A nanobody against the TIR-like protein DUF1863, mutant by mutant

Target, TIR-like protein DUF1863 from an unclassified Fibrobacter (possibly one domain of it): MPAPVVKRNKLFFSYTLRDGVVSNSLLSEIYTILVKTYDIFIDLLHNDSIDKQARVLNELKSSQYVFVLKTPMLEESSWVDIEIAETRKMGIPLFFIDLKEGCSNDEKIKKITSFVQSTIKEKK
Starting binder, a 123-residue nanobody (VHH): QVQLVESGGGLVQAGGSLRLSCAASGRTISDLTTGWFRQAPGKERESVAAIGSRSGKTHYADSVKGRFTISRDNSKNTVYLQMNSLKPEDTAVYYCAADDPRESRSHYGYDYWGQGTQVTVSS

The predicted pose of the binder on its target:
Amino acid sequence: MPAPVVKRNKLFFSYTLRDGVVSNSLLSEIYTILVKTYDIFIDLLHNDSIDKQARVLNELKSSQYVFVLKTPMLEESSWVDIEIAETRKMGIPLFFIDLKEGCSNDEKIKKITSFVQSTIKEKK
Amino acid sequence: QVQLVESGGGLVQAGGSLRLSCAASGRTISDLTTGWFRQAPGKERESVAAIGSRSGKTHYADSVKGRFTISRDNSKNTVYLQMNSLKPEDTAVYYCAADDPRESRSHYGYDYWGQGTQVTVSS
């Protein structure tokens, strides 16, 4: 086999849909932008496995960065709690992106994508 | 197992009010994070309001803030959505959704959904 392609950084996003600040359309848009540069796992978009919980944890454990999308109902998610705890246990870089109430999807997309790109560039 | 039954939808003139009810069975509503969603024809289902079991906090979509109020009546095991100053843009099927945050089976947020109730706001 030829020399391996340089492995892209793998990003994991932790979020809740309970407050609607994060939506399917928002996740699809940030995926479309970020997939050009990074390996991305977004459970809502990509999880076709039989054991979806095990898939999420396996993808998290192999990630280089974990980004939590902080929204008003985030603390109501036991899955986000588990993902944060596992990220800390594994020592994976963990960042919170605060999504203000009242922001348009375009503002949220810009904030998320800019935060990710600047954070990873500085951690080289 | 949780069942959710919405009621209170109907036809109302712009500027009017409706109260939607979401009666829960199988679990105590105070243990559940609950929310209201709506879907208009040709549009994505969108969050309208939510109330947390763990935090007790409420959240509203910008399009309904100041007009809609989510509340919970534990004695009736029911969540309400009071909709005031209704606009034609509020026309949609409204869904109640809930999950127990300690036992959630879905990363999407809510495990249990009602059948929906139609709200139609005429100009």
């Amino acid at each position: 086999m030829p020399a391996p392609v340089v492995k892209r950084n793998k990003l994991f996003f932790s979020y809740t849909l309970r407050d609607g600040v994060v939506s399917n359309s928002l996740l699809s848009e940030i995926y479309t932008i970020l997939v050009k540069t990074y390996d991305i796992f977004i459970d809502l978009l990509h999880n076709d496995s039989i054991d979806k919980q095990a898939r999420v944890l396996n993808e998290l454990k192999s990630s280089q960065y974990v980004f939590v999308l902080k929204t008003p109902m985030l603390e109501e998610s036991s899955w986000v709690d588990i993902e944060i705890a596992e990220t800390r246990k594994m020592g994976i870089p963990l960042f919170f992106i605060d999504l203000k109430e009242g922001c348009s999807n375009d503002e949220k997309i810009k904030k998320i994508t800019s935060f990710v790109q600047s954070t990873i560039k500085e951690k080289k | 197992q949780v069942q959710l039954v919405e009621s209170g939808g109907g036809l109302v003139q712009a500027g009017g009010s409706l109260r939607l009810s979401c009666a829960a069975s199988g679990r105590t509503i105070s243990d559940l994070t609950t929310g209201w969603f709506r879907q208009a024809p040709g549009k994505e289902r969108e969050s309208v309001a939510a109330i947390g079991s763990r935090s007790g906090k409420t959240h509203y979509a910008d399009s309904v803030k100041g007009r809609f109020t989510i509340s919970r009546d534990n004695s009736k095991n029911t969540v309400y959505l009071q909709m005031n100053s209704l606009k034609p843009e509020d026309t949609a099927v409204y869904y109640c959704a809930a999950d127990d945050p300690r036992e959630s089976r879905s990363h999407y947020g809510y495990d249990y959904w009602g059948q929906g109730t139609q709200v139609t706001v005429s100009s």

Binder numbering here is sequential along the chain, not an antibody scheme. The site on the target combines a loop around Y15 to V21, a helical stretch around E75 to D81, and loop residues such as D43, D48, M73 and E101. It is rich in acidic side chains, with R18 as a notable positive charge. In the starting model, CDR2 of the binder lay along E75 and E76, while CDR3 reached R18, L17, D43 and W79. Everything below, structures and binding effects alike, was computed from predicted structures; nothing was measured.

The first mutant combined G to S at position 52 (CDR2) with S to D at position 106 (CDR3), and its predicted interaction lost strength against the incumbent, which stayed. Before the change, G52 sat lightly against the target's M73 and E76, and S106 against W79. The model gave no trustworthy placement for the mutant, so new contacts can't be read. One possible reason is that D106 added negative charge to an already acidic neighbourhood, but the two substitutions weren't separated.

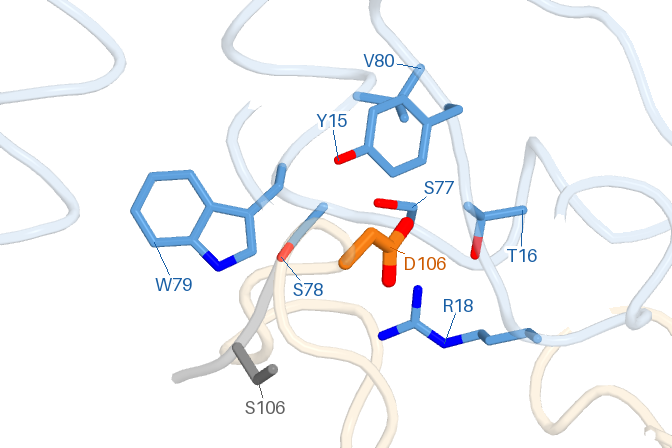
Gray is the old side chain, orange the new one and blue the target: S to D at position 106, laid onto the earlier design's pose, near Y15, T16, R18, S77, S78, W79 and V80. These views use one predicted model apiece and draw its polar contacts as dashes; the discussion ignores those that don't recur across predictions.

Next came S to N at position 104, in CDR3. By the model's reckoning this mutant was as good a binder as the incumbent, which was kept. S104 had made a backbone H-bond to the target's W79; N104 instead used its side chain to H-bond R18. Probably one polar contact simply replaced another.

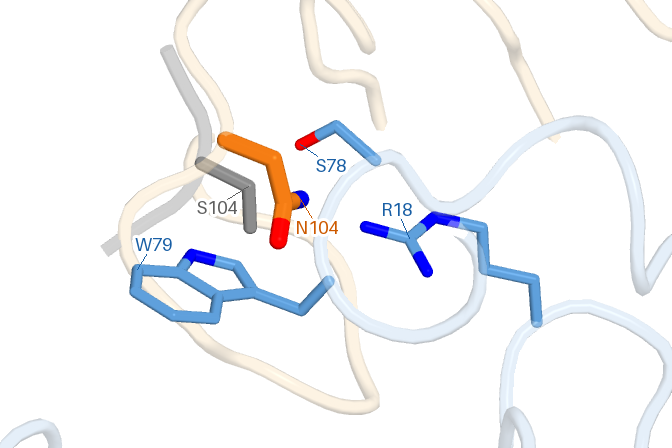
Close-up of S to N at position 104, with target residues R18, S78 and W79.

With S to A at position 53, in CDR2, the complex was predicted to bind more tightly than the incumbent, so this mutant took over. The backbone H-bond from position 53 to the target's E76 was there before and after. Since the serine hydroxyl had no listed partner, losing it probably cost little, though the contacts don't show where the gain came from.

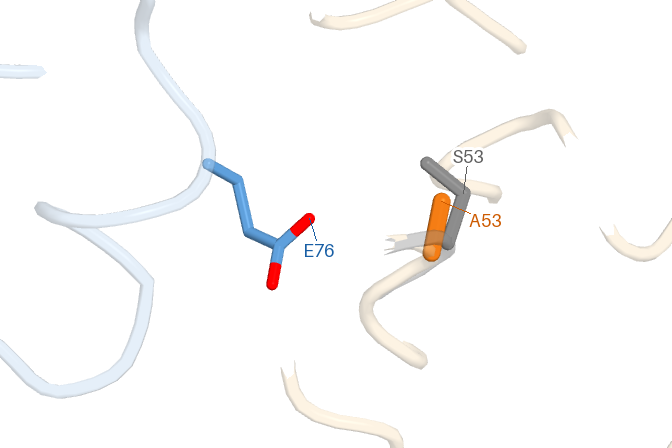
Close-up of S to A at position 53, with target residue E76.

The next mutant paired R to K at position 105 with Y to F at position 110, both in CDR3. The predicted hold on the target was left as it was, and the incumbent stayed. K105 gained a backbone H-bond to Q53, where R105 had touched only lightly. F110 still packed against R18 but lost the tyrosine's H-bond to that residue's backbone. Contacts from S47 to D19, A50 to M73 and Y108 to L44 also went. The retained aromatic ring may have limited the damage at 110.

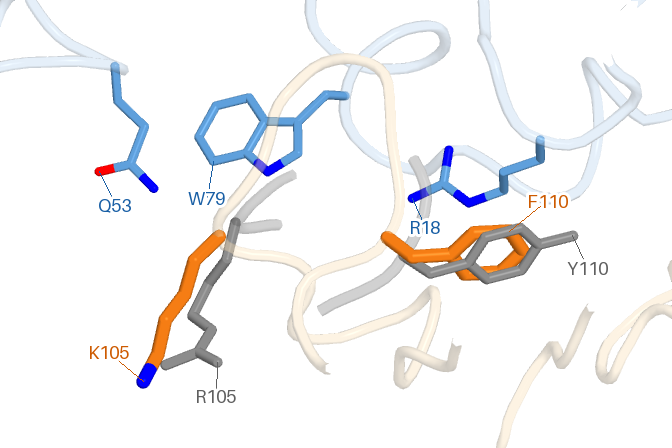
Close-up of R to K at position 105 and Y to F at position 110, with target residues R18, Q53 and W79.

S to A at position 55 (CDR2) was then combined with Y to K at position 110. If tested, this mutant should come out far behind the incumbent, which was retained. S55 had packed on E75 and H-bonded E76 through both backbone and side chain; Y110 had packed on R18 and H-bonded its backbone. No reliable pose came back. A lysine facing R18 would set two positive charges against each other, and A55 has no hydroxyl to offer E76. Either could be to blame.

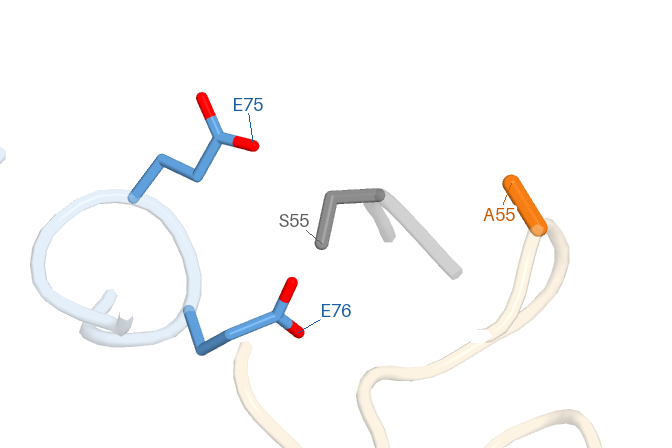
Close-up of S to A at position 55, laid onto the earlier design's pose, with target residues E75 and E76.

S to G at position 106 and Y to W at position 108, both in CDR3, were expected to weaken binding together, and the incumbent stayed. G106 still made only light contact, now with Q53 and W79. Y108 had packed on L17, D43 and L44; W108 kept L44, picked up K52 and lost the other two. H107 gained packing on Y15. The bulkier tryptophan may fit this pocket less well, but the pairing leaves that open.

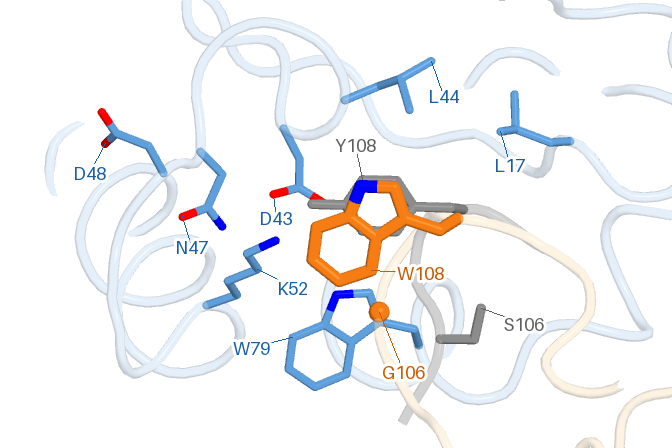
Close-up of S to G at position 106 and Y to W at position 108, with target residues L17, D43, L44, N47, D48, K52 and W79.

R to W at position 102 came with S to N at position 104. The predicted interaction gained strength over the incumbent, and both substitutions were carried forward. R102 had no lasting contact, and W102 only brushed S78. N104 packed on R18, H-bonded S78 through its side chain and kept the backbone H-bond to W79. Nearby, P101 began packing on E76 and R54 on E75. Asparagine's larger polar side chain plausibly helped, yet S104N had been level by itself in an earlier background, so the credit belongs to the pair.

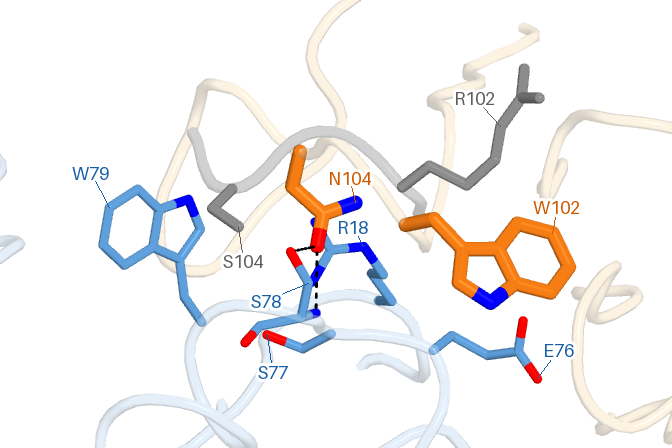
Close-up of R to W at position 102 and S to N at position 104, the old binder laid onto the new pose, with target residues R18, E76, S77, S78 and W79.

By the model's reckoning, the mutant with D to V at position 99 and Y to F at position 110, in CDR3, was a much weaker binder than the incumbent, which stayed. D99 had formed a salt bridge with the target's R18, and Y110 packed beside it. No dependable pose was obtained. Valine cannot pair with that charge, making D99 the likelier culprit, since Y110F had been tolerated alongside R105K.

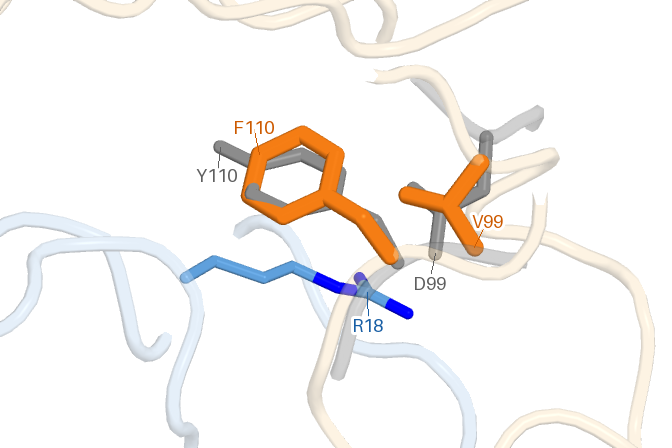
Close-up of D to V at position 99 and Y to F at position 110, with target residue R18.

With T to S at position 33, in CDR1, the complex was predicted to bind less tightly, and the incumbent held. S33 kept the H-bond to E76 but not the packing. S47 lost D19, A50 lost M73 and R54 lost its packing on E75. H59 gained M73, while the binder's D62 came close to the target's E101. That like-charge approach may be part of the cost.

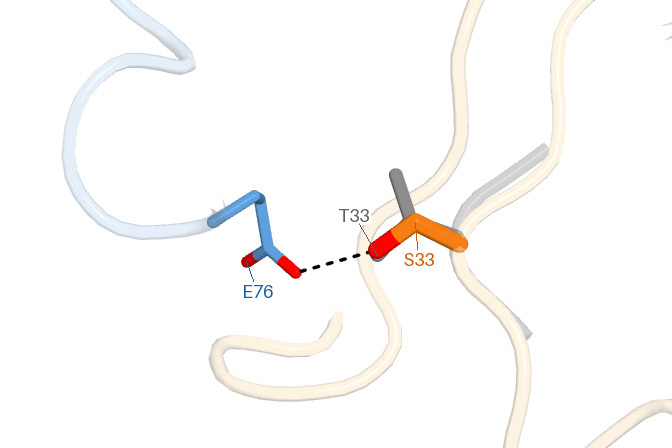
Close-up of T to S at position 33, with target residue E76.

T to L at position 33, joined by Y to W at position 108, left the predicted hold unchanged, so the incumbent stayed. L33 lost the H-bond to E76 but packed on it and on R18. W108 kept L17 and gained a backbone H-bond to R18, giving up Y15, D43 and backbone H-bonds to T16 and L17. W102 gained a backbone H-bond to S78, while S47 lost D19. Leucine's greater bulk may have offset the lost polar contact.

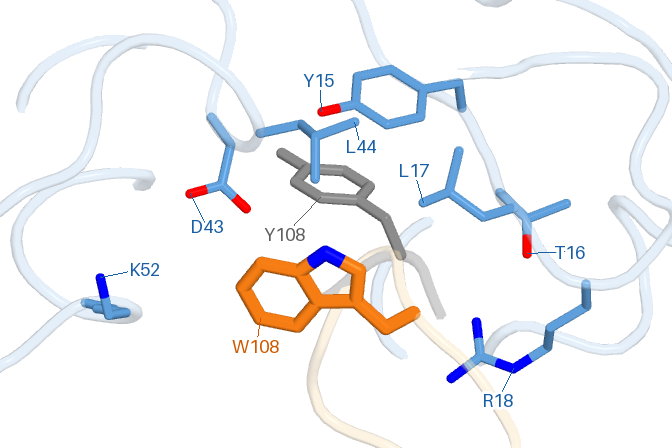
Close-up of Y to W at position 108, with target residues Y15, T16, L17, R18, D43, L44 and K52.

The next mutant carried N to G at position 104 and Y to D at position 110. If tested, it should fall far behind the incumbent, which was kept. The whole pose shifted. G104 lost N104's H-bonds and only grazed Q53 and W79. D110 formed a salt bridge with K52 but gave up Y110's contacts with R18. Glycine has no side chain to replace asparagine's H-bonds, a likely part of the loss.

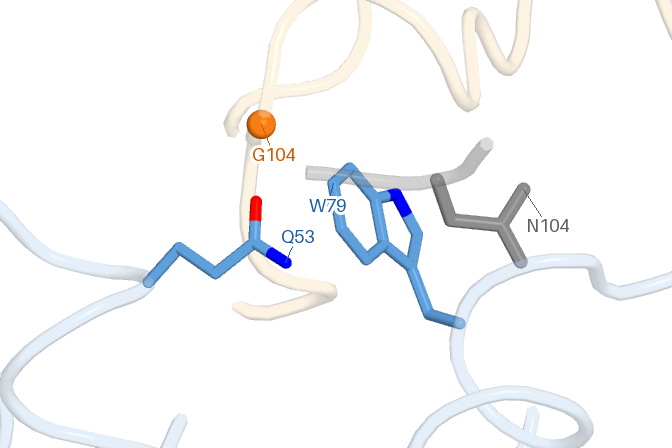
Close-up of N to G at position 104, the old binder laid onto the new pose, with target residues Q53 and W79.

S to G at position 55, tried alone, was expected to weaken binding badly, and the incumbent stayed. S55's backbone and side-chain H-bonds to E76 both vanished, leaving no lasting contact. T33, R54 and P101 lost packing on E75 or E76, although K57 gained an H-bond to the backbone of P72. Glycine lacks the hydroxyl that had reached E76, which probably matters here.

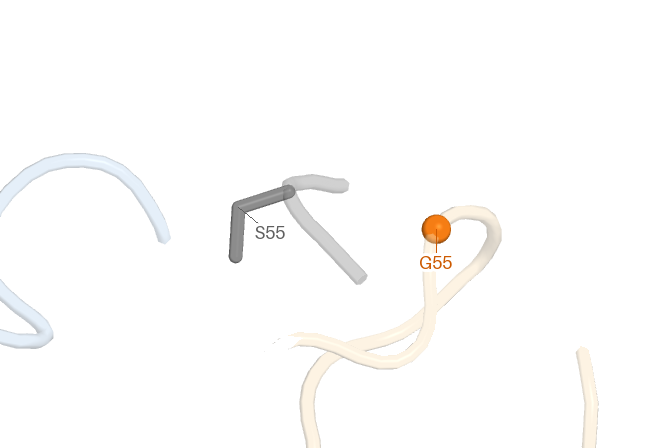
Close-up of S to G at position 55, the old binder laid onto the new pose; no target residue is close enough to be drawn.

P to E at position 101, in CDR3, cost the predicted interaction much of its strength, and the incumbent stayed. P101 had packed on E76 and shared a backbone-to-backbone H-bond with S78; the new glutamate made only light contacts. T33 lost E76 altogether. Putting a negative charge beside the target's E76 likely caused repulsion.

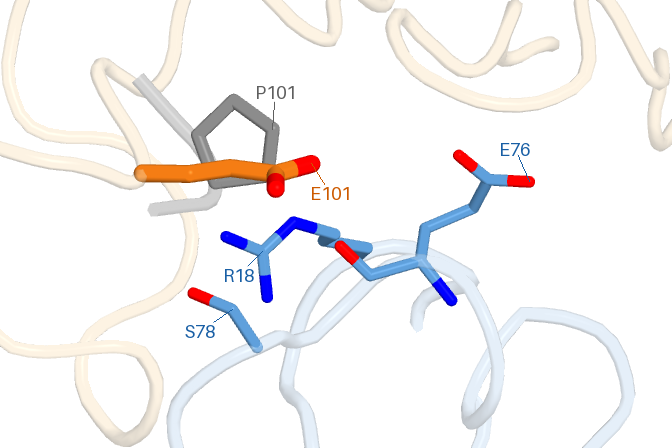
Close-up of P to E at position 101, the old binder laid onto the new pose, with target residues R18, E76 and S78.

T to S at position 33 returned, this time with E to R at position 103 in CDR3. By the model's reckoning this mutant was a stronger binder than the incumbent and replaced it. S33 now kept both the H-bond and the packing on E76. R103, like E103, only skimmed S78. H107 gained a backbone H-bond to D48, while Y110 lost its H-bond to R18's backbone. T33S alone had been predicted weaker on this same background, so E103R appears to matter, perhaps because a positive charge suits the acidic surface. Its light contact doesn't prove that.

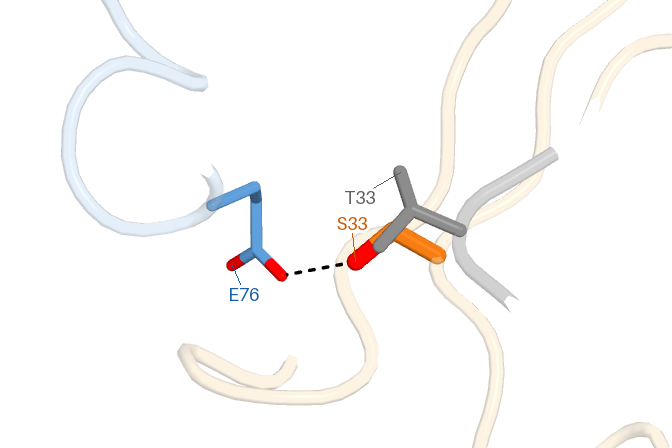
Close-up of T to S at position 33, with target residue E76.

With I to V at position 51 and S to R at position 55, both in CDR2, the complex was predicted to bind far less tightly, and the incumbent stayed. V51 touched M73 as lightly as I51 had. R55 kept its packing on E75 and backbone H-bond to E76 but lost the side-chain H-bond. S33 lost E76 and S47 lost D19. Arginine's bulk may have disturbed this tight spot despite its favourable charge.

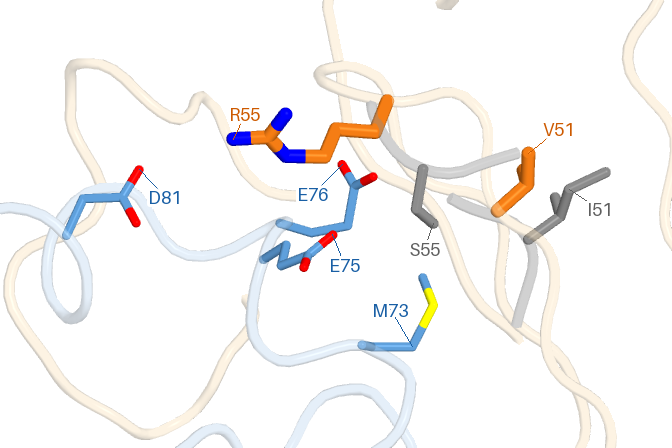
Close-up of I to V at position 51 and S to R at position 55, with target residues M73, E75, E76 and D81.

The overall best was therefore the mutant with T33S and E103R added to S53A, R102W and S104N. It was predicted to bind far better than the start, with moderate confidence in its interface.

Final binder: QVQLVESGGGLVQAGGSLRLSCAASGRTISDLSTGWFRQAPGKERESVAAIGARSGKTHYADSVKGRFTISRDNSKNTVYLQMNSLKPEDTAVYYCAADDPWRNRSHYGYDYWGQGTQVTVSS

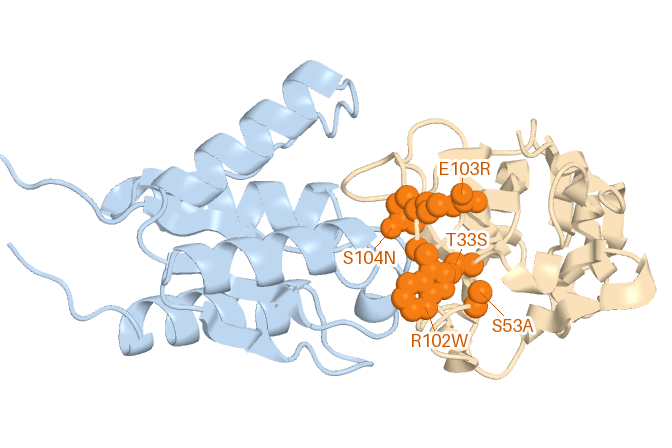
The whole final complex, target pale blue and binder pale orange, with the side chains that differ from the start as orange spheres.

So what does this target want from a binder? The predictions favor a small hydroxyl side chain at 55, facing E75 and E76: glycine alone was costly, and alanine and arginine did badly in company. Position 53 does well with alanine. At 33, serine looks useful alongside R103, but not by itself. In CDR3, keep an acid at 99 for R18 and an aromatic at 110; lysine and aspartate there both came in poor pairs. Proline at 101 is favored over glutamate, and asparagine at 104 looks good with W102. Tyrosine at 108 remains the safer choice, since tryptophan gave mixed results in pairs. R54, K57 and K65 form modelled salt bridges with D81, E75 and E101, so basic side chains make sense there, though none was varied. Above all, avoid new negative charge near E76, and be wary of it elsewhere on this acidic face.